# Editing a minibinder against TsaE

The target was tRNA threonylcarbamoyladenosine biosynthesis protein TsaE from Erysipelotrichia.

Target sequence: MGIEIVTHQPSETVSLGYKIATHARAGSVFCLTGDLGAGKTTLVRGMAKALNIKTVVQSPTFNIMKIYFDGRRPLIHIDAYRLEGVSSDIGLDEYIGYESGLTVVEWPEFVAGLLPNNATTIEIINLGDDNRQITITSEDKDYLESLNKWLQY

Starting binder sequence: MKVENPDEFAEEFVDEIKKGKLKKSPNISEKEILKMFAGLLEKYDLEFEVDENGVLNLKIKRKQ

Structure prediction before any mutation:
């Protein structure tokens, strides 16, 4: 169950991130997959914009997790790449899906056991030049239906 | 800033907020932020830093 979109420039990816987050309920979890440079951070900047976060979003990388409190709800941005082989009892479960926030997890395969079943997956594939194929999948059928209606406008 | 115990974290965290170092929206209360980090106060696995952009950064302490 999913939505497939092709974007042709970074501003379209920002706009998509905006729409994705606008329709997200508090506590939503988004799992981002895609190669380095595919546009994950560009998408998250759009999501931050929807939350009225004015700070420029940067990938967490060495900081594991960054939390932005300057918008209408907390944006919890996790990069799980450095968590390969780390014990599962490290406290991240208290932040992933925090009830009043919006959680974005890059490299979700390294924290798969901590992800809720209703997490939405966003896959970004580089098609060359500025073109990206973005696939949004979720077990939350109501969210997908709502988002799909917005994307047609 | 690195925080080694929960009492020190709570004091430093409140101080960071009072000094305005953490960027936050008026509609997000200090109480809500403290509630979010209650797990940190019970576990010493995390290091905390408010960076120069006012963003909260959390790192995981390495276990031996």
């Amino acid at each position: 169950m999913g939505i497939e979109i092709v974007t042709h420039q970074p501003s379209e990816t920002v706009s998509l991130g905006y729409k994705i987050a606008t329709h997200a309920r508090a506590g939503s979890v988004f799992c981002l997959t895609g190669d380095l440079g595919a546009g994950k951070t560009t998408l998250v900047r759009g999501m931050a914009k929807a939350l009225n976060i004015k700070t420029v979003v940067q990938s967490p990388t060495f900081n594991i997790m960054k939390i932005y409190f300057d918008g209408r709800r907390p944006l919890i941005h996790i990069d799980a790449y450095r968590l390969e082989g780390v014990s599962s009892d490290i406290g991240l479960d208290e932040y992933i899906g925090y009830e009043s926030g919006l959680t974005v997890v890059e490299w979700p395969e390294f924290v798969a056991g901590l992800l809720p079943n209703n997490a939405t997956t966003i896959e970004i594939i580089n098609l060359g030049d500025d073109n990206r194929q973005i696939t949004i999948t979720s077990e939350d059928k109501d969210y997908l239906e709502s988002l799909n209606k917005w994307l047609q406008y | 800033m690195k925080v080694e115990n929960p009492d020190e974290f709570a004091e430093e965290f409140v101080d960071e907020i009072k000094k305005g170092k953490l960027k936050k929206s008026p509609n997000i209360s200090e109480k809500e932020i403290l509630k979010m980090f209650a797990g940190l106060l019970e576990k010493y696995d995390l290091e905390f830093e408010v960076d120069e952009n006012g963003v909260l950064n959390l790192k995981i302490k390495r276990k031996q």

All structures and binding effects described here were computed, not measured.

1. Ser25Asn + Val55Pro + Leu58Gly was predicted to destabilize the complex severely relative to the starting design. The binder's Ser25 had hydrogen-bonded to the backbone of target Phe69 and Gly71, its Val55 had touched target Thr55, Lys66 and Tyr68, and its Leu58 had paired backbones with target Met65. The variant could not be placed reliably. Proline and glycine both tend to disrupt strands, so the binder's third strand may have failed.

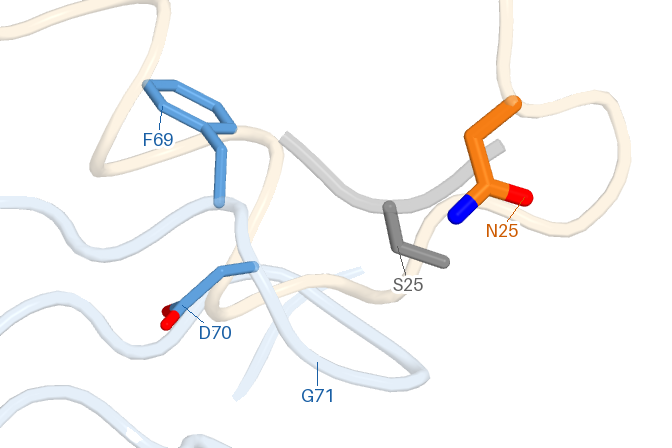
Ser25Asn laid onto the earlier pose, with the old side chain gray, the new one orange, and target Phe69, Asp70 and Gly71 blue. Here and below, any dashes link polar atoms that lie close in one sampled model; only those that persist from model to model count as bonds in the text.

2. Lys23Arg + Met36Val + Phe37Trp came out far behind the starting design in the prediction. Met36 and Phe37, on the binder's second helix, had shared a hydrophobic patch including target Ile67, Phe69 and Tyr95, while binder Lys23 lay against target Asp70. No dependable arrangement emerged. A short, branched valine beside a bulky tryptophan plausibly fitted that patch poorly.

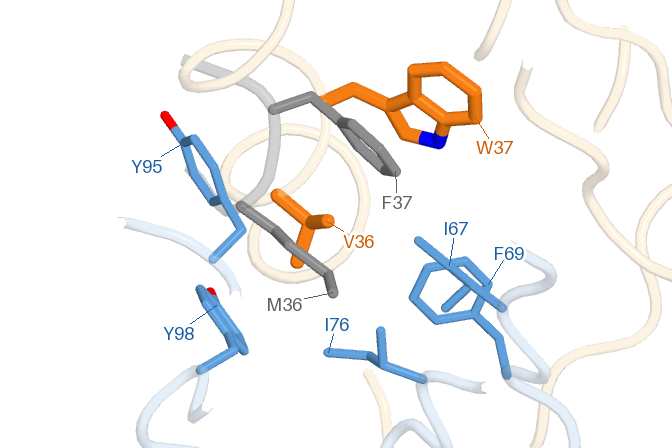
Met36Val and Phe37Trp with target Ile67, Phe69, Ile76, Tyr95 and Tyr98.

3. Leu58Val was predicted to improve binding, and this variant became the current lead. On the binder's third strand, valine kept leucine's backbone pairing and packing with target Met65 and added a backbone hydrogen bond to target Ile64. Beta-branched residues favor an extended backbone, which may have helped the strand line up along the target.

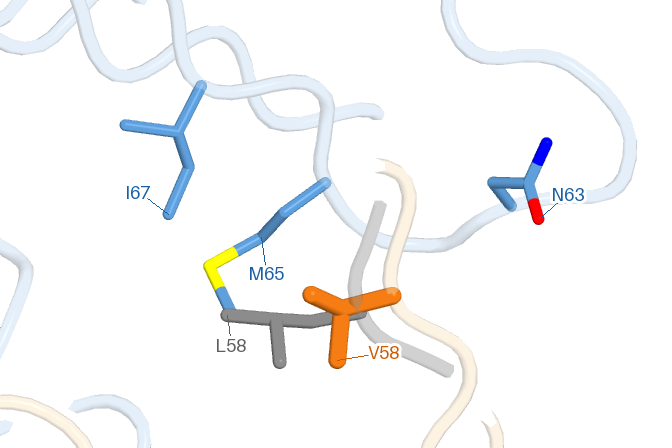
Leu58Val with target Asn63, Met65 and Ile67.

4. Leu56Ile left predicted affinity essentially unchanged and was not kept. Either residue at this strand position paired backbones with target Ile67 and rested against target Ile67 and Phe69. Elsewhere, binder Ile28 lost contact with target Arg73 and Pro74, and binder Val55 with target Lys66, at no evident net cost.

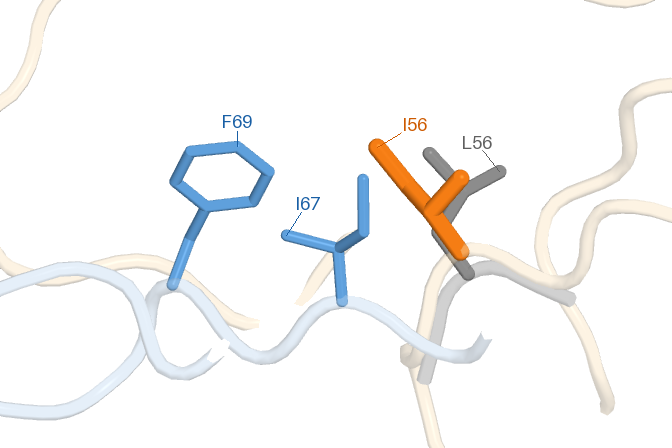
Leu56Ile beside target Ile67 and Phe69.

5. Leu22Glu + Glu32Val + Asn53Leu was much less likely to bind, by the model, and had no convincing placement. Binder Leu22 had leaned on target Phe69, whereas binder Glu32 only grazed target Tyr98, and binder Asn53 target Thr55 and Gln58. Putting a charge against the phenylalanine ring was a likely liability, though the edits were not separated.

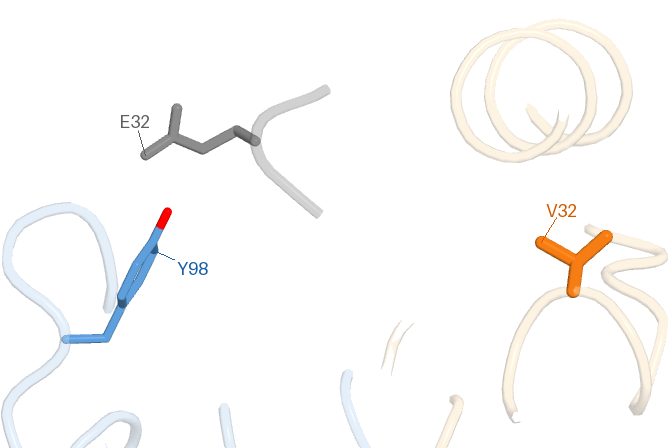
Glu32Val laid onto the earlier pose, near target Tyr98.

6. Predicted affinity was far lower for Lys23Leu + Asn57Ala + Ile60Met. In the current lead, Asn57 hydrogen-bonded to target Asn63 and Lys66, Ile60 sat against target Ile64, Ile90 and Leu92, and Lys23 met target Asp70. Alanine cannot make side-chain hydrogen bonds, which may have mattered, but the modelled complex was too uncertain to show what gave way.

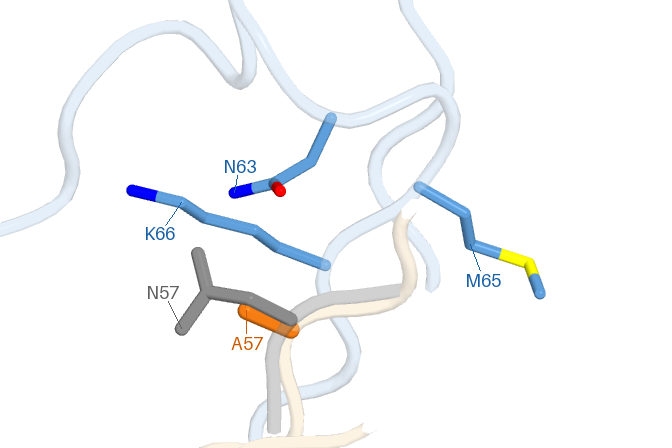
Asn57Ala with target Asn63, Met65 and Lys66.

7. Phe37Leu came out about level in the prediction, so the current lead stood. The binder's phenylalanine had contacted target Ile67 and Tyr95, while the smaller leucine only brushed Tyr95. New contacts from binder Lys43 to target Ile90 and binder Val58 to target Ile64 may have offset the loss.

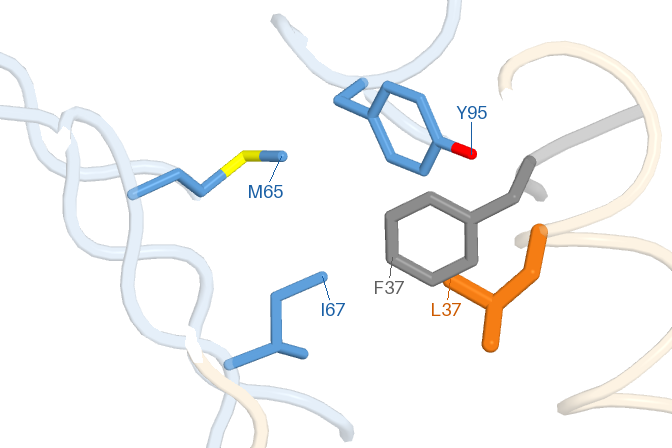
Phe37Leu near target Met65, Ile67 and Tyr95.

8. Met36Ala + Lys59Leu was predicted to impair binding greatly, leaving the binder's position unresolved. Its Met36 had reached target Ile67, Phe69, Ile76, Tyr95 and Tyr98, and its Lys59 had lain against target Asn63. Alanine probably left the hydrophobic patch unfilled, although leucine beside a polar asparagine could also have contributed.

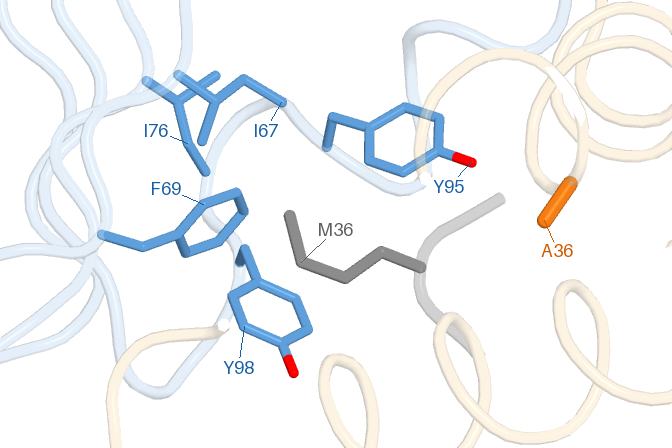
Met36Ala laid onto the earlier pose, among target Ile67, Phe69, Ile76, Tyr95 and Tyr98.

9. Asn27Ser + Asn57Asp + Val58Leu came out behind in the prediction. Binder Ser27 lacked asparagine's hydrogen bond to the backbone of target Arg72. Binder Asp57 traded hydrogen bonds with target Asn63 and Lys66 for a salt bridge to Lys66, and restoring binder Leu58 removed the backbone bond to target Ile64. The new charge pair apparently did not cover these losses.

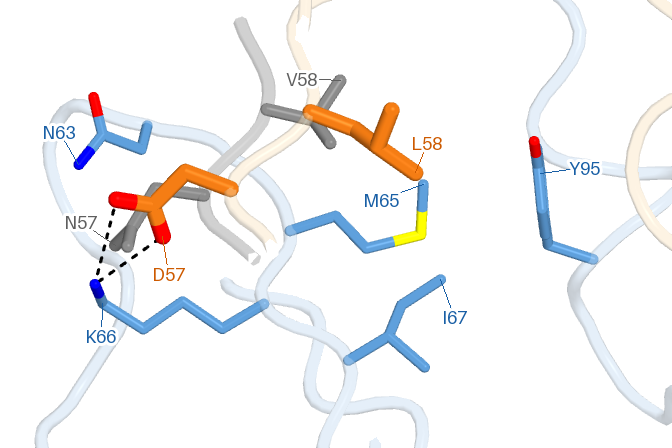
Asn57Asp and Val58Leu with target Asn63, Met65, Lys66 and Ile67.

10. With Ile28Lys + Ile60Asn, predicted affinity fell sharply. The binder's loop residue Ile28 had nestled against target Phe69, Arg73 and Pro74, and its Ile60 against target Ile64, Ile90 and Leu92. The variant found no trustworthy placement, perhaps because both edits put polar groups where hydrocarbon had been packed.

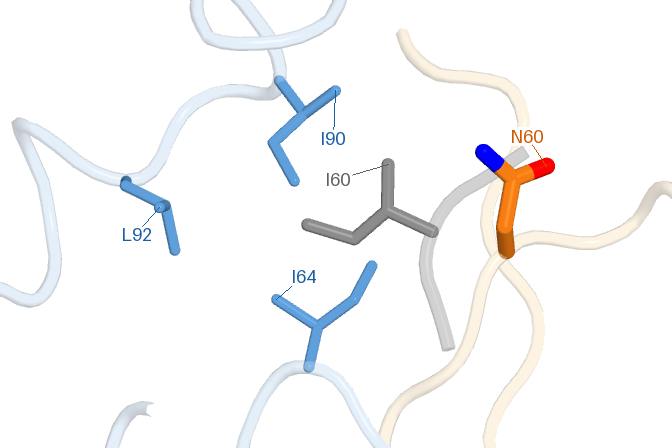
Ile60Asn with target Ile64, Ile90 and Leu92.

11. Ile28Val + Ile33Thr + Met36Arg was predicted to destabilize the complex strongly. All three original binder residues had touched target Phe69. The new contacts could not be assigned, but trimming the hydrophobic cover around that ring while introducing a charge would be expected to be costly.

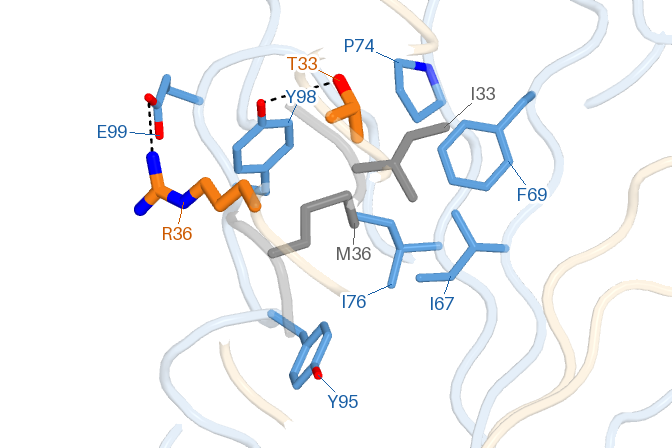
Met36Arg and Ile33Thr with target residues including Ile67, Phe69, Tyr95 and Tyr98.

12. Lys43Tyr + Leu56Met was predicted to stabilize the complex, and both edits joined Val58 in the current lead. Lys43, on the binder's second helix, had made no steady contact, whereas tyrosine lay against target Ile90 and Gly91, and neighboring binder Tyr44 gained target Leu92. Binder Met56 kept the backbone bond to target Ile67 and contact with Phe69, but no longer packed against Ile67. The added aromatic packing may have outweighed binder Met36 losing target Ile76 and a hydrogen bond to Tyr95, though neither edit was tested alone.

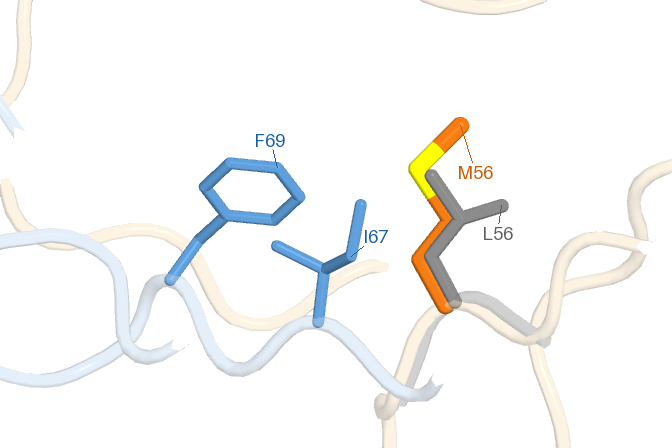
Leu56Met beside target Ile67 and Phe69.

13. Met36Tyr made the design far less likely to bind, by the model. In the current lead, the methionine rested on target Tyr95 and Tyr98; with tyrosine, no reliable complex was obtained. A rigid ring may have been hard to accommodate in this version of the interface.

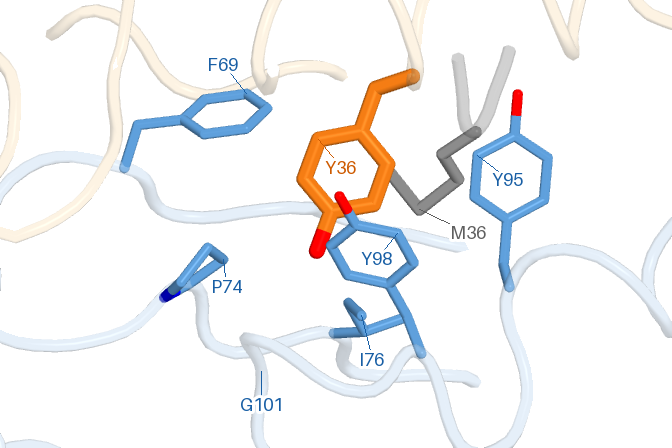
Met36Tyr with target residues including Phe69, Ile76, Tyr95 and Tyr98.

14. Predicted affinity was lower for Ser25Gly + Tyr44Phe + Ile60Leu. Binder Gly25 kept its backbone pairing with target Phe69 but lost serine's contacts with target Asp70 and Gly71. Binder Phe44 gave up tyrosine's packing against target Val86 and Leu92. Binder Leu60 did reach target Ile64, where isoleucine had only skimmed target Met65 and Leu92, but the losses seemed to dominate.

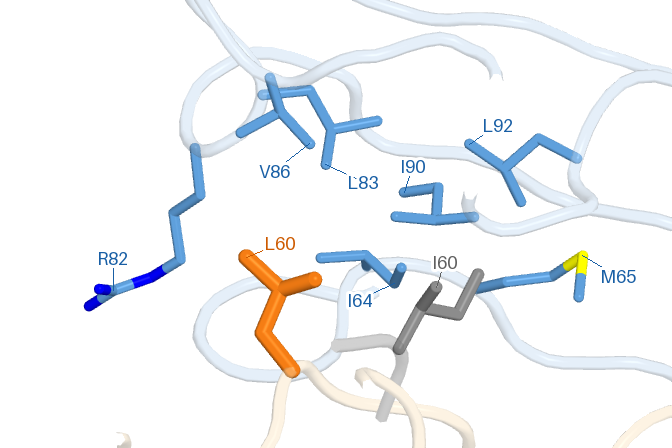
Ile60Leu with target residues including Ile64, Met65, Leu83 and Leu92.

15. Val55Tyr came out far behind in the prediction. On the binder's strand, tyrosine retained target Thr55 and Tyr68, lost target Lys66 and hydrogen-bonded to target Asp70. Binder Leu22 left target Phe69, while binder Leu40 and Tyr44 gained target Leu92 and Asp89, respectively. These mixed changes did not explain so large a drop.

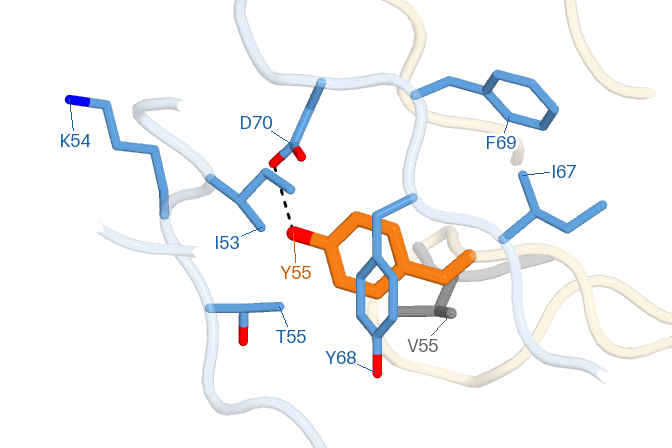
Val55Tyr with target residues including Thr55, Tyr68, Phe69 and Asp70.

16. Met36Tyr + Glu42Leu + Ile60Leu came out ahead in the prediction and became the current lead. Binder Tyr36 kept methionine's contact with target Tyr98, reached target Met65 and hydrogen-bonded to the backbone of target Tyr95. Binder Leu60 settled against target Ile64, Met65 and Leu83, and binder Leu42 grazed target Tyr95, where glutamate had made no steady contact. Since Met36Tyr alone had fared very badly, the ring apparently depended on one or both accompanying edits.

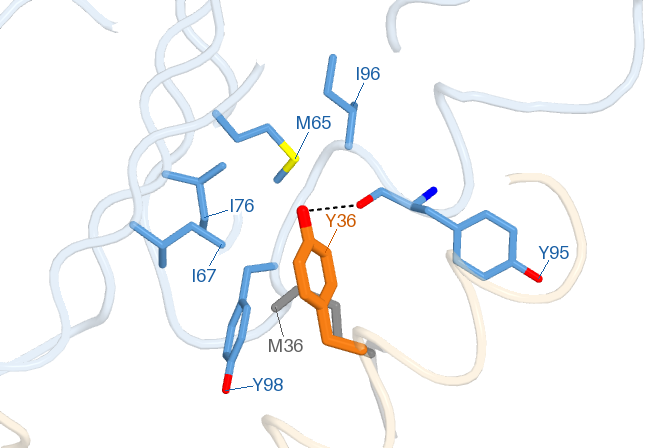
Met36Tyr with target residues including Met65, Ile67, Tyr95 and Tyr98.

17. Ser25Gly was predicted to impair binding and was not kept. Glycine preserved the backbone pairing with target Phe69 but lost the hydrogen bonds to the backbone of target Asp70 and Gly71. Binder Asn27 also released target Arg72, and the salt bridge from binder Asp51 to target Lys66 disappeared, though binder Arg62 gained one with target Asp89. The serine hydroxyl probably helped hold this loop in place.

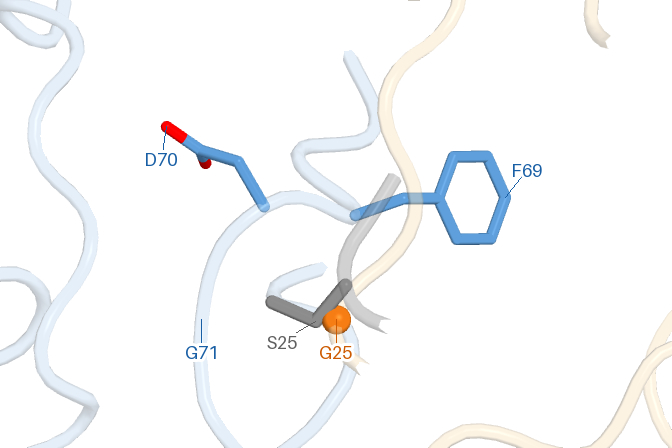
Ser25Gly beside target Phe69, Asp70 and Gly71.

The best design overall was variant 16, carrying Met36Tyr + Glu42Leu + Lys43Tyr + Leu56Met + Leu58Val + Ile60Leu. Its predicted affinity was far higher than the starting design's, and its interface was modelled with confidence.

Final binder sequence: MKVENPDEFAEEFVDEIKKGKLKKSPNISEKEILKYFAGLLLYYDLEFEVDENGVMNVKLKRKQ

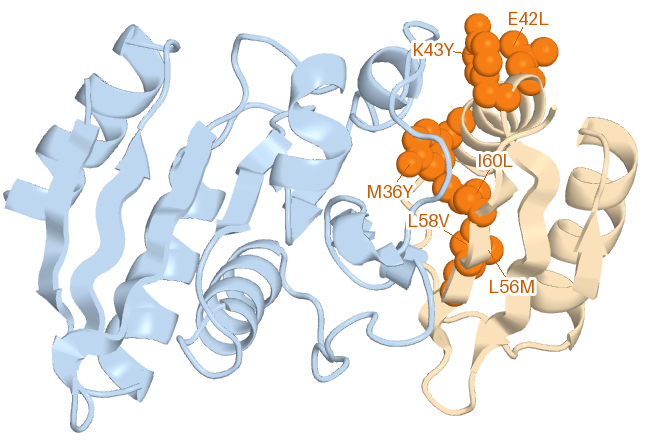
The whole final complex, with the target pale blue, the binder pale orange and side chains that differ from the start as orange spheres.

The predictions favored a binder strand paired with the backbone of target Ile64, Met65 and Ile67. Along that binder strand, valine did better than leucine at 58 and much better than tyrosine at 55, while 56 accepted leucine, isoleucine or methionine. The leading designs kept Asn57 for hydrogen bonding to target Lys66 and a hydrophobic residue at 60. In the binder's loop, the predictions favored serine at 25 for bonding to the target backbone, with binder Leu22, Ile28 and the helix's Ile33 covering target Phe69.

On the binder's second helix, they favored a large, uncharged residue at 36 against target Tyr95 and Tyr98: methionine, or tyrosine when accompanied by Leu42 and Leu60. Binder Tyr43 and Tyr44 extended the packing to target Ile90 and Leu92, and binder position 37 tolerated leucine. The predictions disfavored glycine at 25, as well as variants with proline or glycine in the pairing strand, small residues at 36, or polar and charged groups at the hydrophobic contacts, although these last three warnings rested on combined edits.